The target was the bacterial toxin HigB-2, with the sequence: MVIIETPIFTRRIQAVLADDEYRLLQDQLVQQPDAGKIIPGSGGLRKLRWSADGRGKRGGIRVIYYWFVSPEVILMLFAYPKNERDDLTTDQLKQLKKIVEGEFR

The starting binder was a nanobody with the sequence: EVQLLESGGGEVQPGGSLRLSCAASGFTFNAYFLSWYRQAPGKQREWVSEIIADGFTFYAESVKGRFTISRDNAKNTLYLQMSSLRAEDTAVYYCAKEELRRRGKGPAHWGQGTLVTVKP

Modelled complex:
Amino acid sequence: MVIIETPIFTRRIQAVLADDEYRLLQDQLVQQPDAGKIIPGSGGLRKLRWSADGRGKRGGIRVIYYWFVSPEVILMLFAYPKNERDDLTTDQLKQLKKIVEGEFR
Amino acid sequence: EVQLLESGGGEVQPGGSLRLSCAASGFTFNAYFLSWYRQAPGKQREWVSEIIADGFTFYAESVKGRFTISRDNAKNTLYLQMSSLRAEDTAVYYCAKEELRRRGKGPAHWGQGTLVTVKP
Repeated sequence: MVIIETPIFTRRIQAVLADDEYRLLQDQLVQQPDAGKIIPGSGGLRKLRWSADGRGKRGGIRVIYYWFVSPEVILMLFAYPKNERDDLTTDQLKQLKKIVEGEFR
Repeated sequence: EVQLLESGGGEVQPGGSLRLSCAASGFTFNAYFLSWYRQAPGKQREWVSEIIADGFTFYAESVKGRFTISRDNAKNTLYLQMSSLRAEDTAVYYCAKEELRRRGKGPAHWGQGTLVTVKP
């Protein structure tokens, strides 16, 4: 399993998680790539609700990603704390999907 | 060949404005994240702003509220509107085509840069 990150994902995850916490998130996704629910109408983008402190997922972060089954790749697209913003708009999701389509051939 | 050509730099007084442009060719312009970076004399190159789409933009804290990134997909051109310029904004500004990679660090295609000098 290979994890690939967009530059914006990298900047945002570093702002909200310590390196050892992010490693736990990565390990969980490698073990269960479908842990995030598919966002309806997004063309297969997934949203994972995650928290390192075990306090329930409402106080944690949200991760937007795409899972390629063959080859096995997880593309980490975007991350945000729950208290920082609402869900991405349909247009924002479409733009993230275009990046997936441009890269996966 | 990927080509990125920055323009619009120059000298400006503090509080002034400039608009930078980056003409792009050799790739599908709207299929990539596009960014501005800058490098002040004697410092490392730093990220300034990134655009994914109209209304889906991000800024370094030091420029938030003063700089606006935009793109014109019909003209294959990336813009950076800079206002309320300060002496610390003096740098060579580069546009970049961002590449995906394992840790968000990877080869980026860079322009030659355009110099912005804000007089002290």

All structures and changes in binding described here were computed predictions, and none was checked by experiment.

Applied to the starting design, the initial baseline, G55K was predicted to favor binding. Gly55, in the binder's CDR2 loop, had only grazed target Gln92, whereas Lys55 lay against the helical target residue Gln95 and formed a backbone hydrogen bond to it. Binder Ile52, Ala53 and Asp54 also gained contacts, although Phe56 left target Phe78, suggesting that the loop had settled closer to the helix. This variant became the baseline.

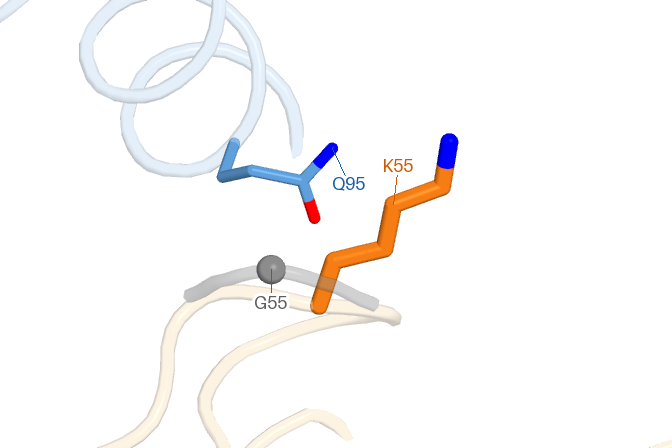
G55K beside target Gln95, with the old binder laid onto the new pose; close-ups show old side chains in gray, new ones in orange and target residues in blue. Throughout, dashed lines are the polar contacts of just the one model drawn; the discussion ignores those that don't recur across predictions.

As a result of R101I, predicted affinity decreased sharply. Arg101 in CDR3 had made a backbone-to-backbone hydrogen bond with Glu5 on a target strand. The variant could not be placed reliably on the target, so its contacts offered no explanation, and it was dropped.

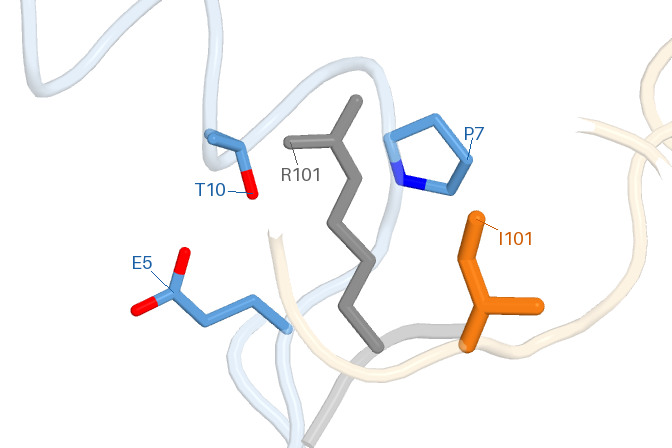
R101I with target Glu5, Pro7 and Thr10.

Relative to the baseline, S35T with I52E greatly lowered modelled affinity. Ser35 in CDR1 had skimmed target Arg11, and Ile52 in CDR2 had rested against target Ile8 and Ile99. No dependable complex emerged, but placing a carboxylate between those hydrophobic side chains was plausibly costly. Neither replacement was kept.

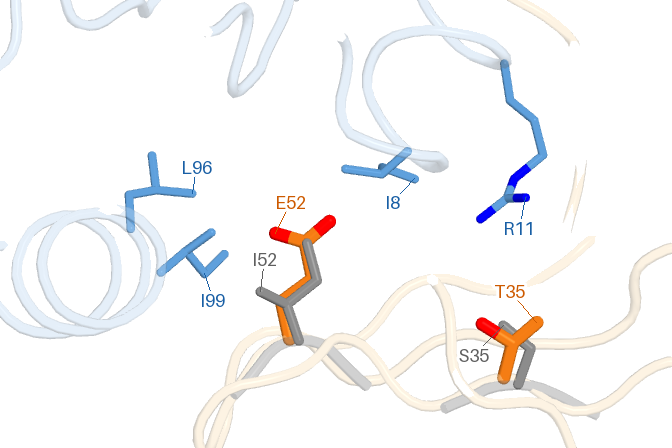
I52E and S35T with target Ile8, Arg11, Leu96 and Ile99.

Carrying F56Y and R101K, the nanobody was expected to bind far more weakly than the baseline. Phe56 in CDR2 had covered target Gln92, Gln95 and Leu96, while binder Arg101 had bonded to the backbone of target Glu5. Although both replacements were conservative, the binding geometry became uncertain, and the pair was discarded with neither singled out as the cause.

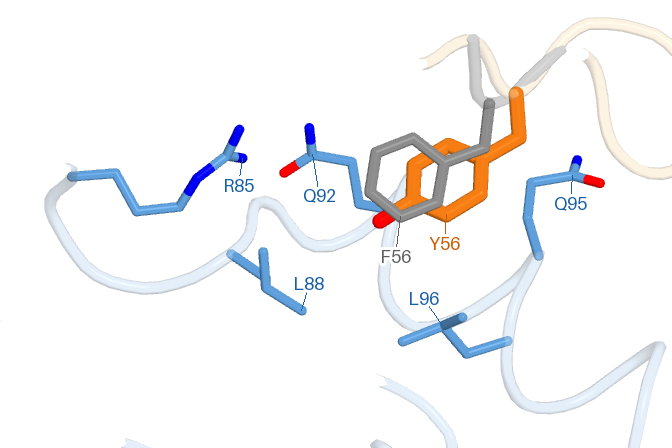
F56Y with target Arg85, Leu88, Gln92, Gln95 and Leu96.

Applied to the baseline, D54Y and F56D were predicted to disfavor binding strongly and were set aside. Binder Asp54 had formed a salt bridge with target Lys98 and a backbone hydrogen bond to Gln95. The new contacts were unresolved, but tyrosine could not supply that charge, and aspartate was probably a poor substitute for a ring beside target Leu96.

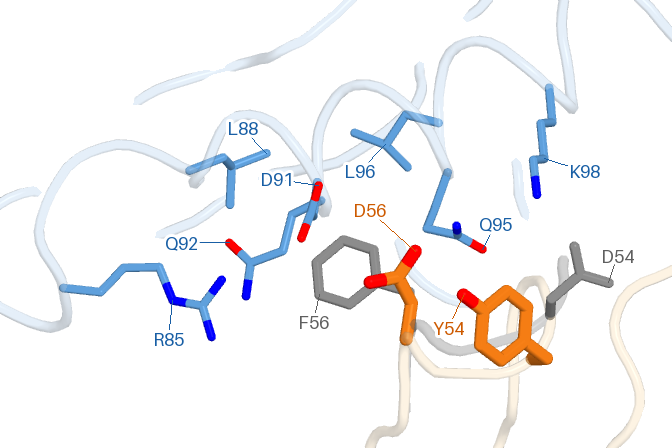
F56D and D54Y, laid onto the earlier design's pose, with target Arg85, Leu88, Asp91, Gln92, Gln95, Leu96 and Lys98.

As a result of Y32F and F56E, computed affinity fell steeply, and the baseline stood. Tyr32 in CDR1 had lain against target Gly102. With no trustworthy model of the variant, chemistry alone suggested that putting a charge at the hydrophobic contact of binder position 56 mattered more than removing a hydroxyl at position 32.

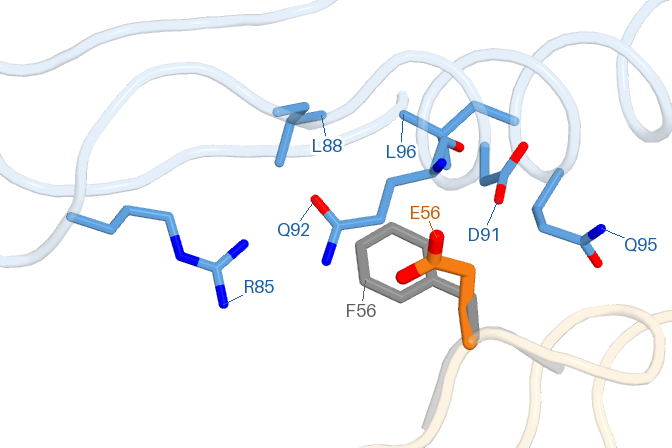
F56E, laid onto the earlier design's pose, with target Arg85, Leu88, Asp91, Gln92, Gln95 and Leu96.

Against the same baseline, F56M with E98G lowered predicted affinity by a wide margin. Glu98 in CDR3 had touched target Pro7 and formed a salt bridge with Arg11. Glycine removed that side chain, while methionine exchanged a flat ring for a flexible chain. Either could have contributed, and the variant, whose placement was uncertain, was not retained.

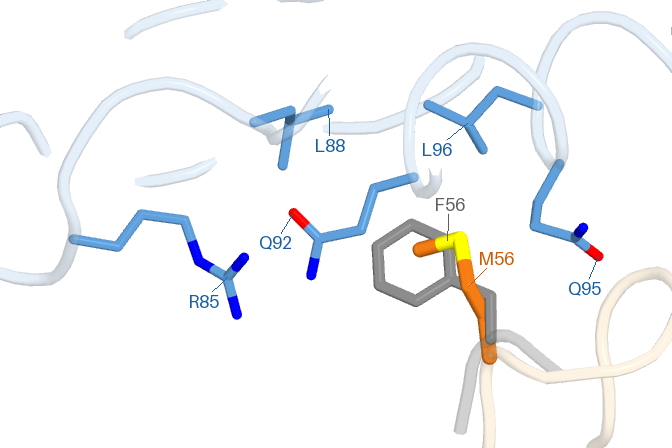
F56M with target Arg85, Leu88, Gln92, Gln95 and Leu96.

Carrying F33W and S35E in CDR1, the nanobody was predicted to be a much weaker binder. Its Phe33 had fitted against target Thr6, Pro7 and Ile99, where tryptophan may have been too bulky. Any attraction between the new Glu35 and target Arg11 was apparently insufficient, though no reliable structure showed what happened. Both replacements were dropped.

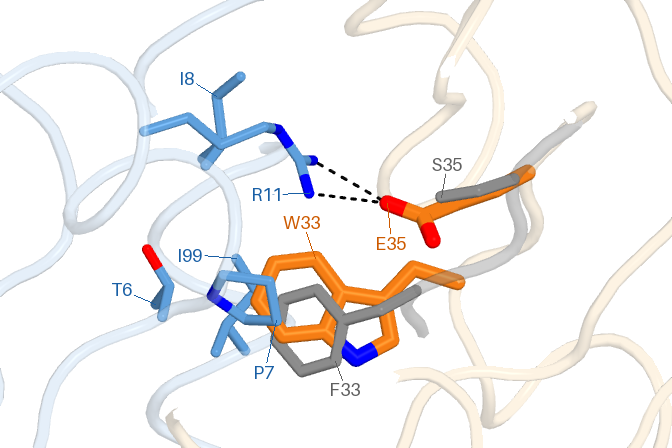
F33W and S35E with target Thr6, Pro7, Ile8, Arg11 and Ile99.

Introduced into the baseline, F33Q and L100D heavily disfavored modelled binding and were rejected. Leu100 in CDR3 had nestled among target Ile4, Thr6, Leu75 and Glu103. The variant's contacts could not be assigned, but both replacements made nonpolar contact residues polar, and Asp100 may also have been repelled by target Glu103.

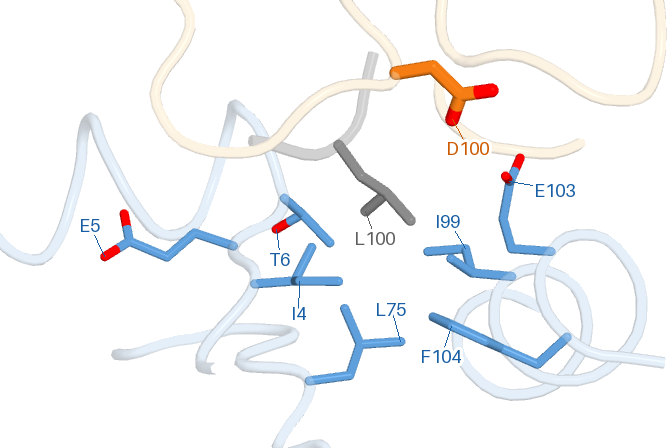
L100D, laid onto the earlier design's pose, with target Ile4, Glu5, Thr6, Leu75, Ile99, Glu103 and Phe104.

As a result of R101Y, predicted affinity decreased. Binder Tyr101 preserved the backbone hydrogen bond with target Glu5 and removed a positive charge close to target Arg11, which might have been expected to help. The contacts therefore did not explain the loss, and Arg101 was retained.

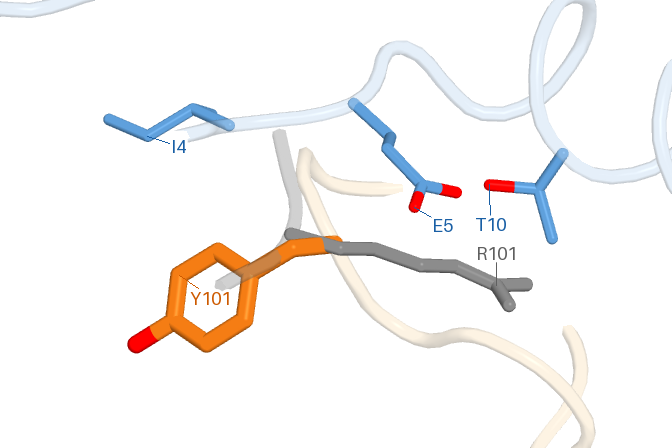
R101Y with target Ile4, Glu5 and Thr10.

Compared with the baseline, F58V with R102Y greatly raised computed affinity. Val58 in CDR2 kept the contacts that phenylalanine had made with target Ile8 and Phe78, and binder Phe56 now reached target Phe78 and Leu88. The smaller side chain may have made room for the neighboring ring. In CDR3, Tyr102 leaned on target Val2, where arginine had only brushed Val2 and Ile3. Both replacements entered the baseline.

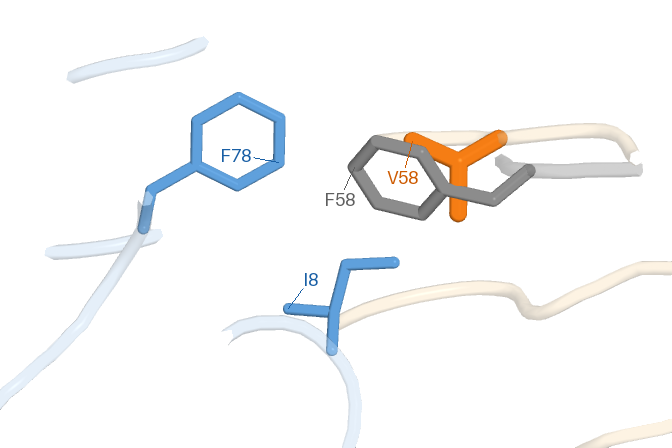
F58V with target Ile8 and Phe78.

Carrying D54T and G104K, the nanobody was expected to bind much less tightly than this new baseline. Threonine gave up the charge that paired binder Asp54 with target Lys98, and lysine added bulk in CDR3, where Gly104 had lightly touched target Glu5 and Thr10. No credible complex was available to distinguish these effects, and the variant was discarded.

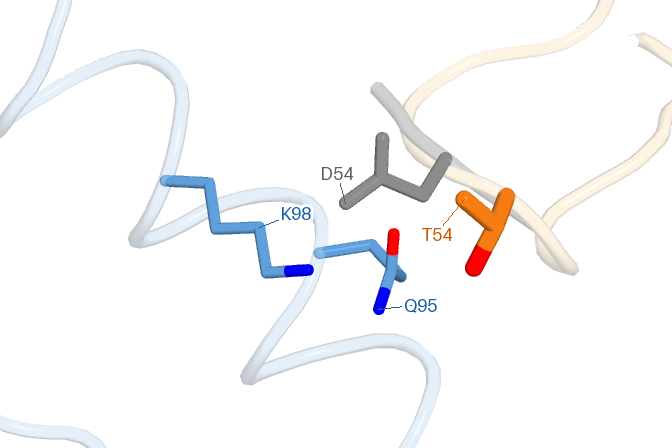
D54T, laid onto the earlier design's pose, with target Gln95 and Lys98.

Applied to the baseline, Y32L and K55S were predicted to favor binding. Binder Leu32 settled against target Ile99, which tyrosine had scarcely reached. Ser55 kept the backbone hydrogen bond to target Gln95 and added hydrogen bonds to Asp91 and Gln95, suggesting that a short hydroxyl side chain suited this polar part of the helix. Their contributions were not separated, and both were carried forward.

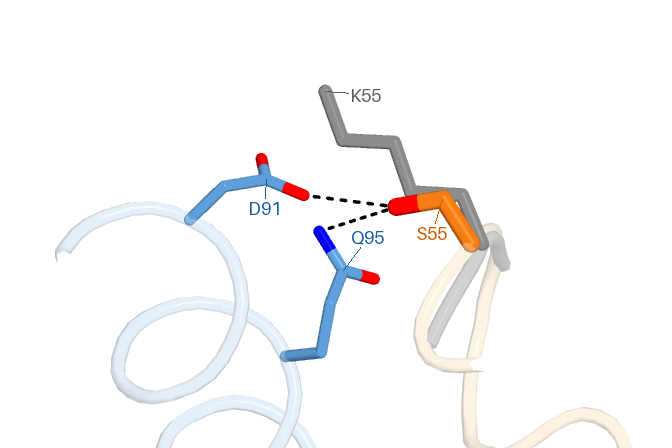
K55S with target Asp91 and Gln95.

As a result of D54S and F56P, modelled affinity dropped severely, leaving the baseline unchanged. Binder Phe56 had by then contacted target Phe78, Leu88, Gln92, Gln95 and Leu96. The variant's placement was unreliable, but proline was unlikely to cover that surface and may have distorted CDR2, while serine could not maintain the salt bridge to target Lys98.

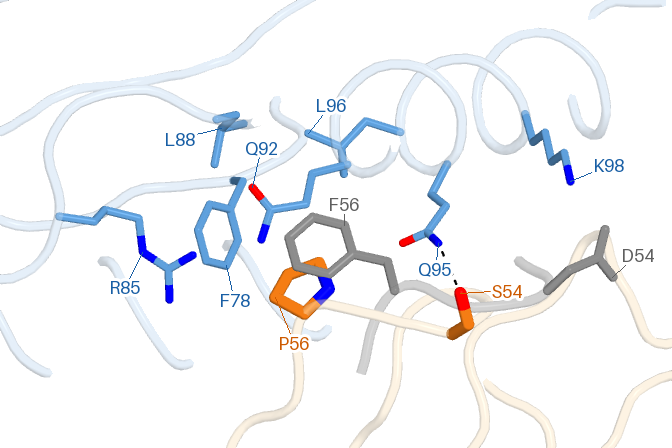
F56P and D54S with target Phe78, Arg85, Leu88, Gln92, Gln95, Leu96 and Lys98.

Relative to the baseline, E50W with G104N lowered predicted affinity and was not adopted. In CDR2, Trp50 traded a salt bridge with target Arg11 for packing against Pro7, Ile8 and Arg11. Binder Asn104 added hydrogen bonds with target Glu5 and Thr10. Other contacts shifted in both directions, with binder Leu32 and Phe33 losing target Ile99. The added contacts apparently did not make up for the lost charge pair and the disturbed CDR1 packing.

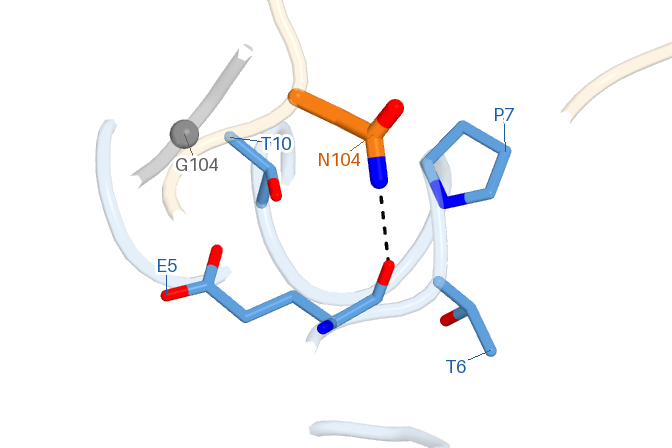
G104N with target Glu5, Thr6, Pro7 and Thr10.

Carrying Y102R, the nanobody was predicted to bind about as well as the baseline, which kept Tyr102. The restored arginine lay against target Ile4 instead of Val2, exchanging one strand contact for another. This suggested that F58V had supplied most of the earlier gain from F58V and R102Y.

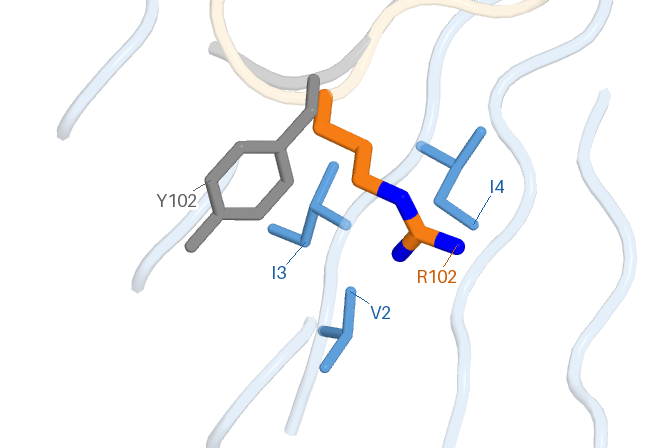
Y102R with target Val2, Ile3 and Ile4.

Applied to the baseline, S55T and P107I were computed to be roughly binding-neutral and were not carried forward. Binder Thr55 reproduced the hydrogen bonds of serine to target Asp91 and Gln95, consistent with their shared hydroxyl. Position 107 in CDR3 made no persistent target contact with either side chain.

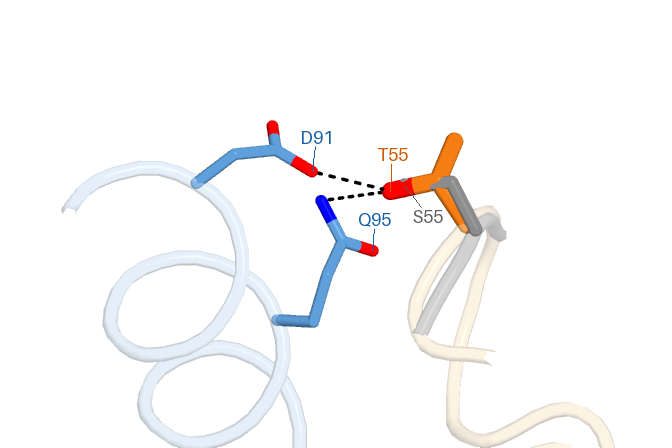
S55T with target Asp91 and Gln95.

As a result of L32Y and A53G, expected affinity decreased. Binder Tyr32 still reached target Ile99 and added Lys98, but Gly53 only grazed target Gln95, where alanine had pressed against Gln95 and Lys98. Binder Ser55 lost its backbone hydrogen bond to Gln95, and Val58 lost target Phe78. Removing the methyl group may have loosened CDR2, although that replacement was not tested alone. The baseline was retained.

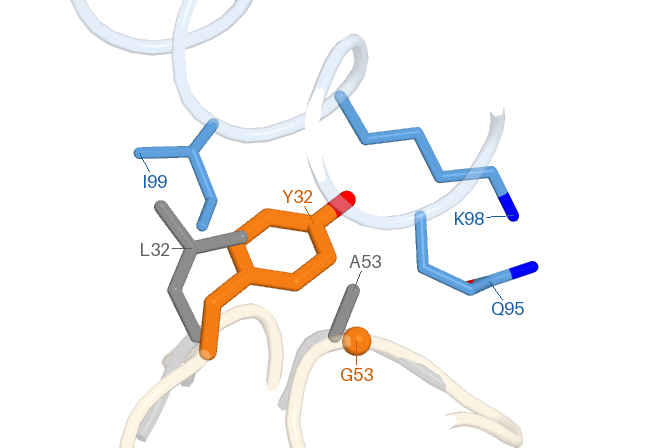
L32Y and A53G with target Gln95, Lys98 and Ile99.

Against the baseline, I52T with V58A greatly lowered predicted affinity and was rejected. Binder Thr52 kept target Ile99 but lost Ile8, while Ala58 kept Ile8 but lost Phe78. Framework Trp47 also parted from target Ile8. Despite new contacts from binder Glu50 and Leu100, the two smaller side chains probably left this hydrophobic patch underfilled.

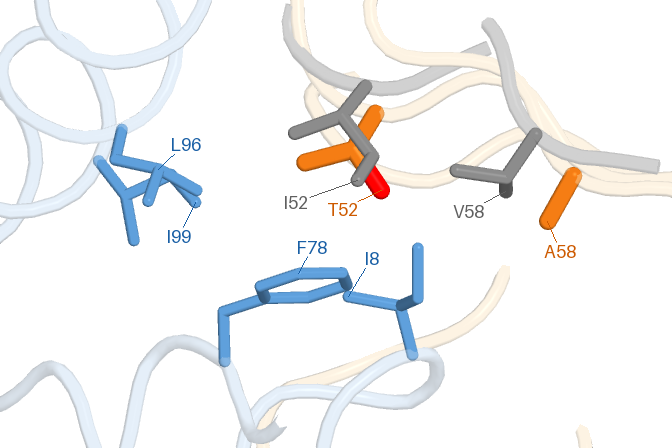
I52T and V58A with target Ile8, Phe78, Leu96 and Ile99.

The best-ranked design was the baseline established by Y32L and K55S. It differed from the start by Y32L, G55S, F58V and R102Y, and was predicted to bind far more strongly, with a confidently modelled interface. Its sequence was: EVQLLESGGGEVQPGGSLRLSCAASGFTFNALFLSWYRQAPGKQREWVSEIIADSFTVYAESVKGRFTISRDNAKNTLYLQMSSLRAEDTAVYYCAKEELRYRGKGPAHWGQGTLVTVKP

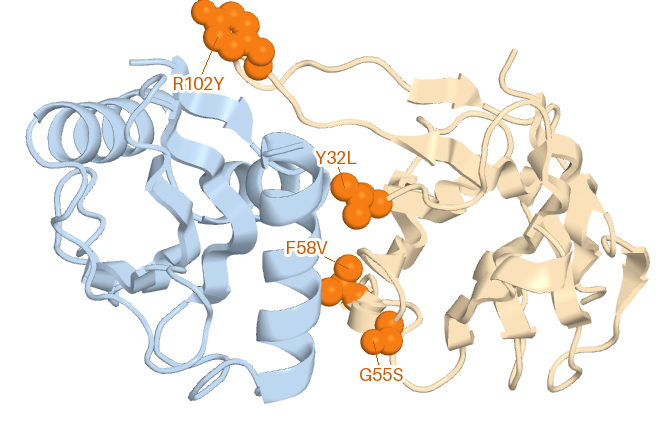
The whole final complex, with the target in pale blue, the binder in pale orange and the side chains that differ from the start as orange spheres.

Overall, the predictions favored well-fitted nonpolar side chains over the target's hydrophobic surface. Binder Phe33 covered target Thr6, Pro7 and Ile99, with Leu32 alongside, while Ile52 bridged target Ile8 and Ile99, and Leu100 met target Thr6 and Leu75. Binder Phe56 spanned target Phe78, Leu88 and the adjoining helix, and every variant that replaced it fared far worse, though each carried a second replacement. At position 58, the medium-sized valine appeared preferable to phenylalanine or alanine.

Around this core, the favored design met target Arg11 with Glu50 and framework Tyr37 and Trp47, and paired target Lys98 with Asp54. It placed Ala53 against the helix and offered target Asp91 and Gln95 a small hydroxyl residue at position 55. Binder Glu98 lay against target Pro7, and Arg101, bonded through its backbone to target Glu5, was preferred to isoleucine or tyrosine, whereas positions 102 and 107 tolerated the alternatives tried. Judging mostly from paired replacements, the predictions argued against putting charges into the hydrophobic contacts, shrinking side chains until they lost their packing, or giving up salt bridges, even in exchange for additional contacts.